# Nanobody variants against a bacterial TfoX N-terminal domain-containing protein

Target, a TfoX N-terminal domain-containing protein: MTTEEAFYTSIGQSISEAEQSQMFGKPCFKINGKAFVSFFQDAMVFKLTGNTREAALQLAGAVLFDPSGKNRPMKEWIQVPYAHQSEWSRLAQEAFQYVKSNKTRMQ

Starting nanobody, numbered sequentially along the chain: QVQLQESGGGLVQPGGSLRLSCAASGFTGSTIATSWVRQAPGEGREWVSFIYTRTGSTYYADSVKGRFTIARDNVKNTLYLLMDSLKSDDTAVYYCARIIPISVIGGWGTLEIVWGQGTQVTVSS

The two are predicted to dock like this:
Amino acid sequence: MTTEEAFYTSIGQSISEAEQSQMFGKPCFKINGKAFVSFFQDAMVFKLTGNTREAALQLAGAVLFDPSGKNRPMKEWIQVPYAHQSEWSRLAQEAFQYVKSNKTRMQ
Amino acid sequence: QVQLQESGGGLVQPGGSLRLSCAASGFTGSTIATSWVRQAPGEGREWVSFIYTRTGSTYYADSVKGRFTIARDNVKNTLYLLMDSLKSDDTAVYYCARIIPISVIGGWGTLEIVWGQGTQVTVSS
Repeated sequence: MTTEEAFYTSIGQSISEAEQSQMFGKPCFKINGKAFVSFFQDAMVFKLTGNTREAALQLAGAVLFDPSGKNRPMKEWIQVPYAHQSEWSRLAQEAFQYVKSNKTRMQ
Repeated sequence: QVQLQESGGGLVQPGGSLRLSCAASGFTGSTIATSWVRQAPGEGREWVSFIYTRTGSTYYADSVKGRFTIARDNVKNTLYLLMDSLKSDDTAVYYCARIIPISVIGGWGTLEIVWGQGTQVTVSS
């Protein structure tokens, strides 16, 4: 486990309704069976919408999450590098609230 | 002031055992995870083990699985690392580390790592 992964896991573990799980063989945390964060290549990945999504994309090195590597990025999943780890707790809570409030959305 | 102090290091022969302790003081807020990290001469830091406060879940690096056990005593506010079947590759300075939230006005706290001073473990014949 790297320092990056240690911070990711600690953030997810701090959210009392979150369940540690996997999504397509990748680590994630879920609320009501729906993933809201993941970890990929030493970066944390967040399901975000609205102004929070747009602000996250402005962070240097942030990209739309593309786990396949085949230029098929996921529109609502933002990969944020460890250089911005000070934002990770806030972004995780925004992702948690977004996914928790959207109870009818498919995974 | 929050403080972590390790003890229990020393010189031990290969195949031997040690128990490390980490006493914590001054912590008034939540702790997310308590952990052991080691640094061998000329190398970077390696996360050895975690225990997460909310769930009690543990993590072990592959290099120590089956030989090391992390344990905590919440009454004494003390973290332990029980090390068995020690090898020369286990020679390092061992640090206790806590991951804690730092509260900020009007928002969510950032997570920070509080480090101990370290205790030397030397495995040599």

All structures and outcomes below were computed rather than measured, so the effects are plausible but unverified predictions.

(1) Note on S to W at position 57 with G to Y at position 109: predicted binding went up sharply. In CDR2, S57 had only grazed target Q13, whereas W57 lay against target T9, Q13 and Q20. In CDR3, G109 had hardly reached target S89, whereas Y109 packed against it, made a backbone hydrogen bond to it and hydrogen-bonded to target S14. Both rings presumably covered surface that the small residues had left open, though their contributions were not separated. This candidate became the parent sequence.

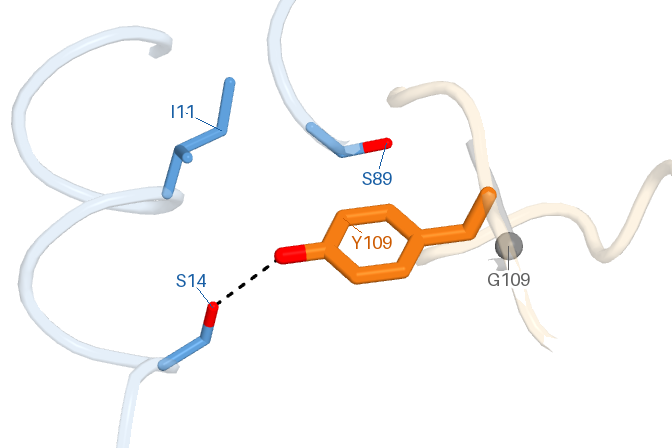
G to Y at position 109, with the old residue in gray, the new one in orange and target I11, S14 and S89 in blue. Each close-up shows one of several predicted models, with close polar atoms joined by dashes; the discussion ignores those that don't recur across predictions.

(2) Taken alone, the variant with T to L at position 110 was predicted to bind less tightly than the parent sequence. Both side chains rested on target S86, so the contacts did not explain the drop. A purely hydrophobic residue may have been a poor neighbor for that polar serine.

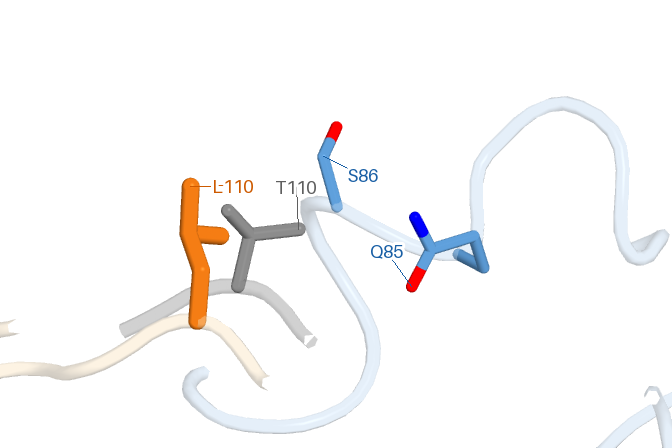
T to L at position 110, beside target Q85 and S86.

(3) When the binder took on L to N at position 111, its predicted engagement was severely impaired. L111 had packed against target F7 and I11, and made a backbone hydrogen bond to target Q85. The candidate could not be placed reliably on the target, perhaps because a polar amide was unsuited to that hydrophobic patch.

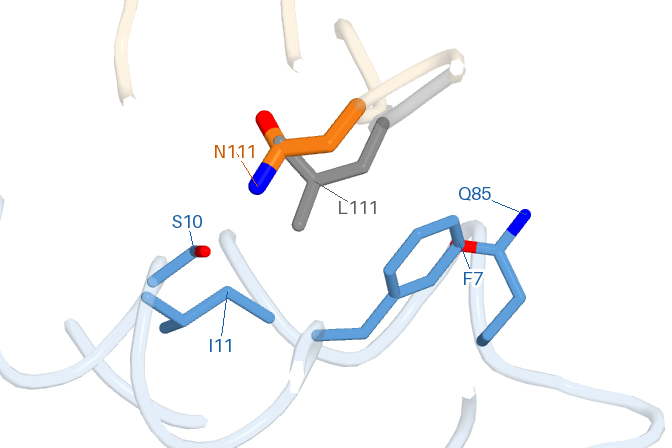
L to N at position 111, overlaid on the parent's pose, with target F7, S10, I11 and Q85.

(4) Relative to the parent sequence, Y to Q at position 52 made the nanobody a poorer predicted binder. This CDR2 residue leaned on target Q13 before and after, leaving no clear cause in the contacts. A flexible glutamine may have cost more to hold in place than a rigid ring.

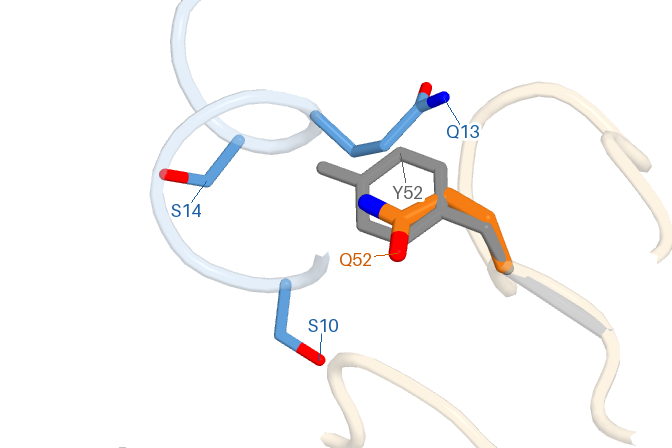
Y to Q at position 52, near target S10, Q13 and S14.

(5) Flagging Y to W at position 109: predicted binding was about indistinguishable from that of the parent sequence. Tryptophan kept the packing and backbone hydrogen bond at target S89, and replaced the hydrogen bond to target S14 with packing. An aromatic ring seemed sufficient here, even without the hydroxyl. Y109 was retained.

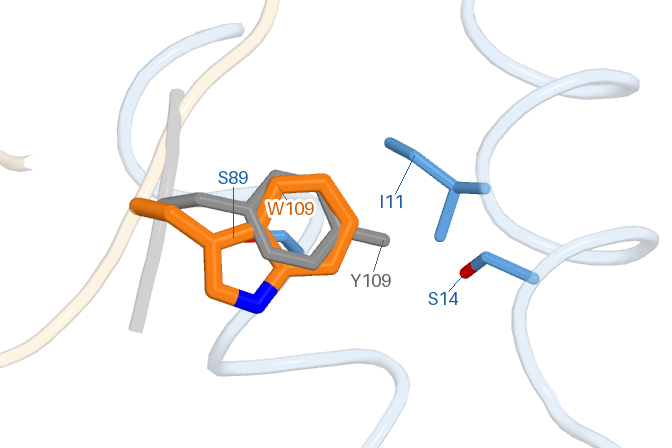
Y to W at position 109, with target I11, S14 and S89.

(6) In the prediction, T to Q at position 55 left the modelled nanobody binding far less tightly. T55 in CDR2 had hydrogen-bonded to target Q13, which Q55 merely brushed. Binder Y52, Y109 and T110 also lost packing on target Q13, S89 and S86, respectively, although binder W108 and Y109 found new contacts. The longer side chain may have missed the bonding geometry and shifted the interface.

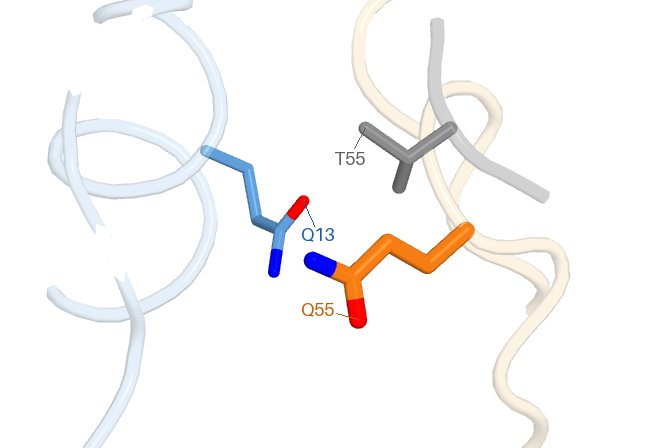
T to Q at position 55, beside target Q13.

(7) Note on R to M at position 54 with L to F at position 111: computed binding fell steeply. In CDR2, M54 packed against target S14 and S16 but lacked arginine's hydrogen bond to the target Q13 backbone. F111 met target S10 and I11, giving up leucine's contacts with target F7 and Q85. Binder Y109 also lost its bond to target S14. Either mutation, or both, could have been responsible.

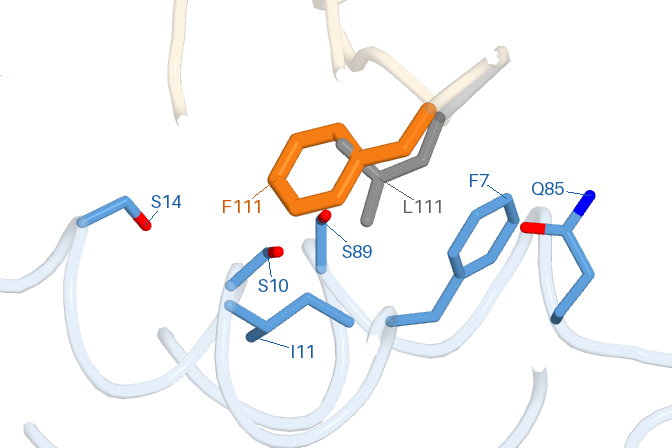
L to F at position 111, among target F7, S10, I11, S14, Q85 and S89.

(8) On its own, the variant with Y to P at position 109 was expected to bind less tightly than the parent sequence. Proline kept a backbone hydrogen bond to target S89 but lost the packing there and the bond to target S14. Binder W57 also came away from target T9 and Q20, while binder R54 gained a bond to the target S16 backbone. The backbone bond at 109 apparently could not substitute for an aromatic side chain.

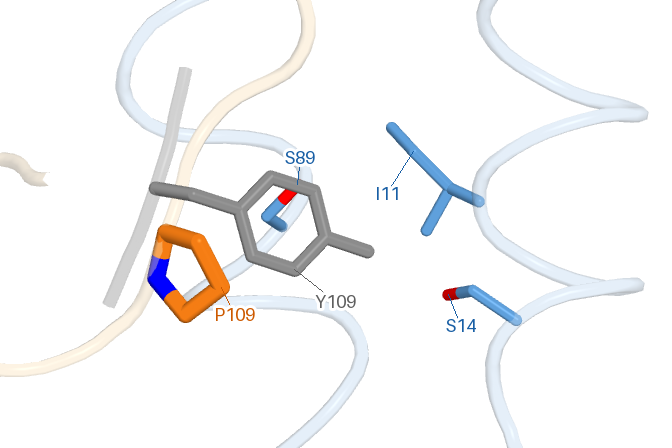
Y to P at position 109, with target I11, S14 and S89.

(9) With I to V at position 99 and T to I at position 110, the binder's modelled engagement was impaired. I99 in CDR3 had covered target A6, F7 and S10, whereas the shorter valine only skimmed S10. I110 traded packing on target S86 for glancing contact with S86 and S89. Among other shifts, binder L111 lost target F7. Poorer coverage of F7 was a plausible cause, but neither mutation was tried alone.

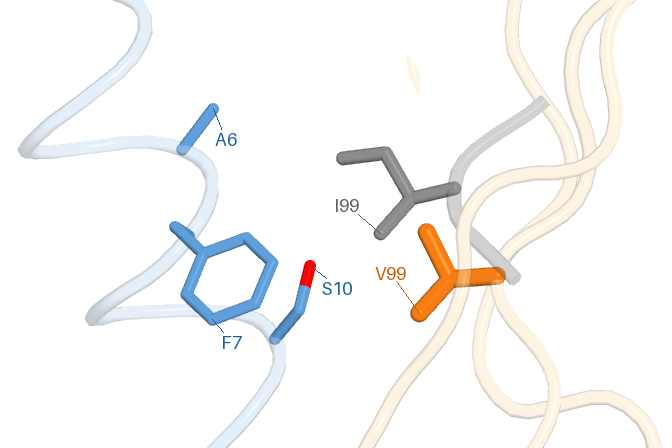
I to V at position 99, facing target A6, F7 and S10.

(10) Compared with the parent sequence, L to W at position 111 gave a much poorer predicted binder. Leucine had fitted against target F7 and I11, but no dependable binding arrangement emerged with tryptophan. The indole was probably too bulky. Together with the asparagine result, this suggested that both size and hydrophobicity mattered.

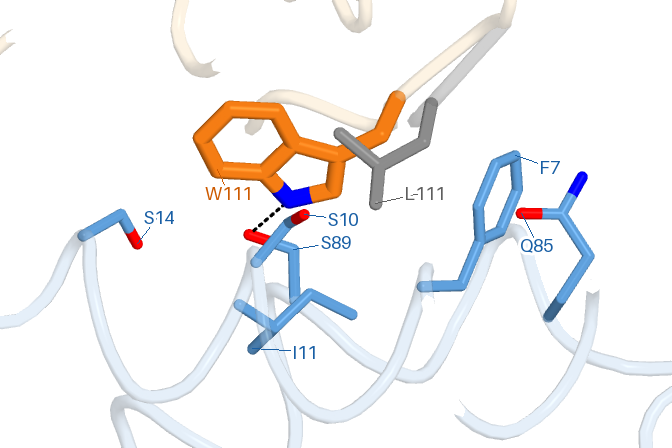
L to W at position 111, among target F7, S10, I11, S14, Q85 and S89.

(11) Flagging Y to R at position 52: predicted to be far looser than the parent sequence. Tyrosine had rested on target Q13, and the arginine complex was too uncertain for contacts to be assigned. As with glutamine, a long, flexible, polar side chain seemed to fit poorly against this target helix.

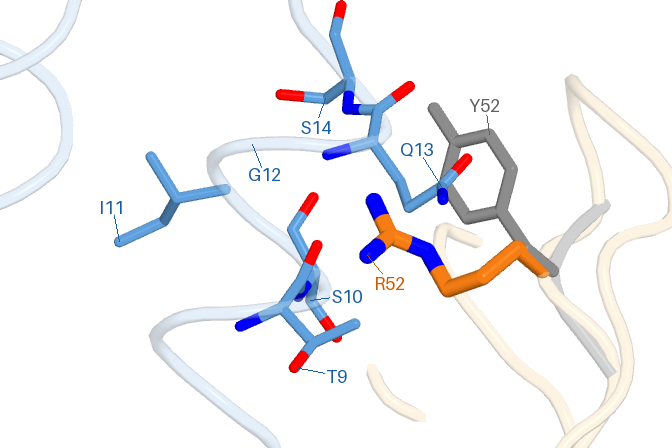
Y to R at position 52, overlaid on the parent's pose, with target T9 through S14.

(12) Together, I to V at position 32 and Y to P at position 109 were expected to leave the nanobody holding the target less tightly. In CDR1, V32 kept isoleucine's contact with target S10 and added target S14. P109 lost both of tyrosine's hydrogen bonds and scarcely met target S89. Proline alone had already been unfavorable, so it could have accounted for the decline, and valine's effect remained unclear.

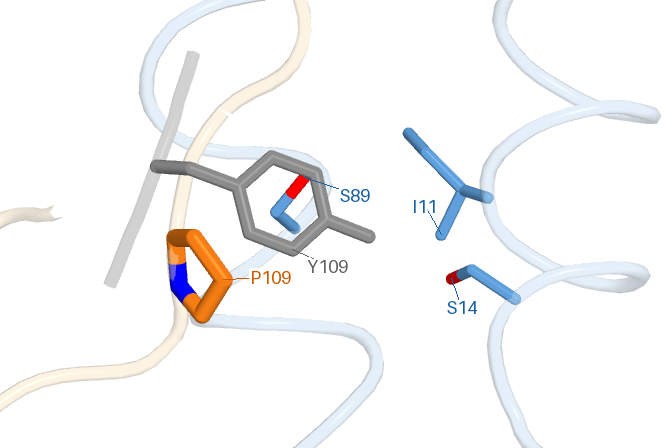
Y to P at position 109, near target I11, S14 and S89.

(13) Note on T to K at position 110: predicted binding went up. Lysine sat against target S86 as threonine had, and binder W108 gained packing on target S89. Given the decline with leucine, the site seemed to prefer a side chain with a polar group, which lysine could present to solvent while its carbon chain packed. K110 entered the parent sequence.

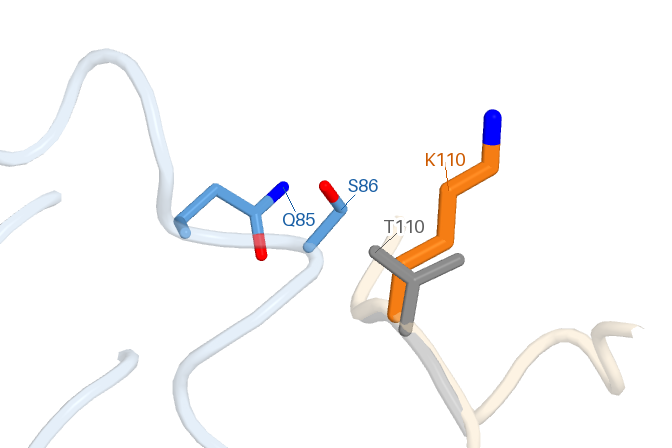
T to K at position 110, beside target Q85 and S86.

(14) Taken alone, the variant with A to E at position 33 was predicted to bind much less tightly than the parent sequence. A33 in CDR1 had been just within reach of target S10, and the glutamate candidate had no trustworthy placement. Alanine may have occupied a tight space with no room for a larger, charged group.

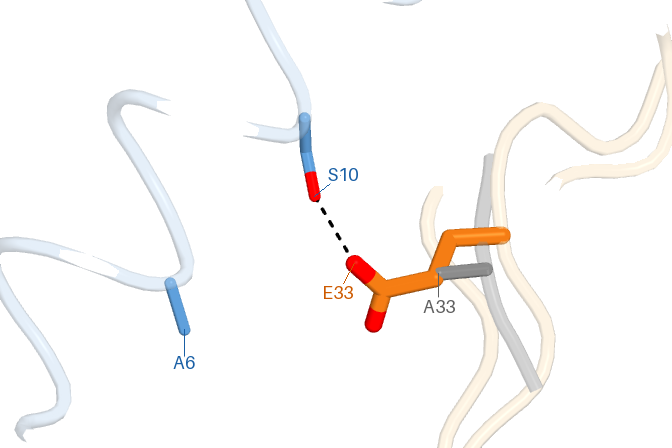
A to E at position 33, near target A6 and S10.

(15) When the binder took on I to K at position 32, its predicted engagement was enhanced. The residue's packing moved from target S10 to S14, and binder Y59 gained a hydrogen bond to the target M1 backbone. Lysine's reach and polar tip may have suited this serine-lined surface better. The mutation was carried forward.

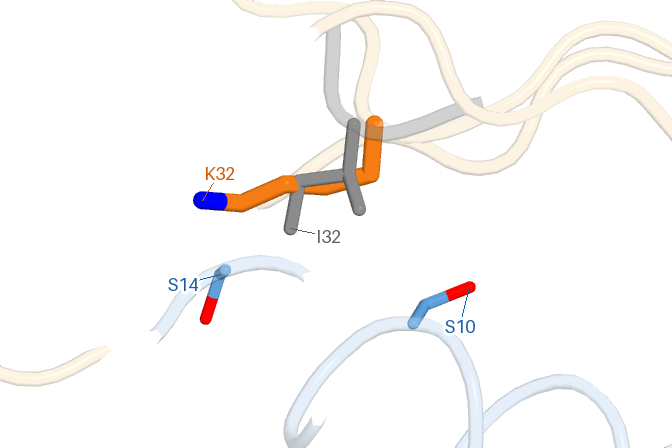
I to K at position 32, with target S10 and S14.

(16) Relative to the parent sequence, Y to A at position 52 made the nanobody a better predicted binder. In this parent, Y52 had packed against target S10, Q13 and S14 and hydrogen-bonded to the S14 backbone, while alanine kept only Q13. Binder R54 lost target S16, but binder W47 and F50 gained packing on target T3 and T9, respectively. Unlike glutamine or arginine, a methyl group may have let these neighbors settle closer to the helix. A52 was kept.

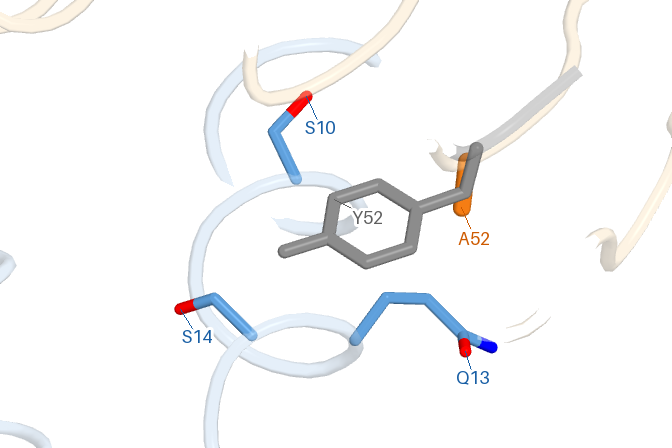
Y to A at position 52, near target S10, Q13 and S14.

Candidate 16 was the best overall. It carried K32, A52, W57, Y109 and K110, and was predicted to bind far better than the starting nanobody, with a confidently modelled interface.

Final sequence: QVQLQESGGGLVQPGGSLRLSCAASGFTGSTKATSWVRQAPGEGREWVSFIATRTGWTYYADSVKGRFTIARDNVKNTLYLLMDSLKSDDTAVYYCARIIPISVIGGWYKLEIVWGQGTQVTVSS

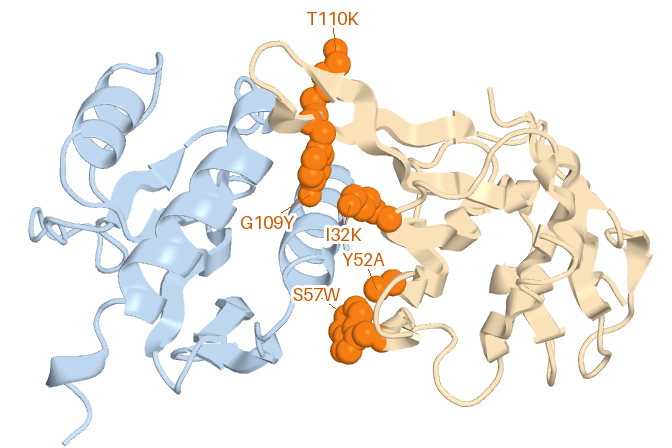
The final complex, with the target in pale blue, the binder in pale orange and side chains that differ from the start as orange spheres.

The predictions favored hydrophobic coverage of the target's first helix, with binder W47 and F50 around target A6, and binder I99, L111 and I113 around target F7. Target Q13 was held by hydrogen bonds from binder R54 and T55 and by the ring of W57, with a small alanine preferred at binder position 52. Near target S14 and the helix bearing S86 and S89, the predictions favored an aromatic residue at binder position 109 and lysines at 32 and 110. They disfavored polar or bulky replacements for L111, long polar side chains at 52, glutamine at 55, glutamate at 33, proline at 109 and leucine at 110.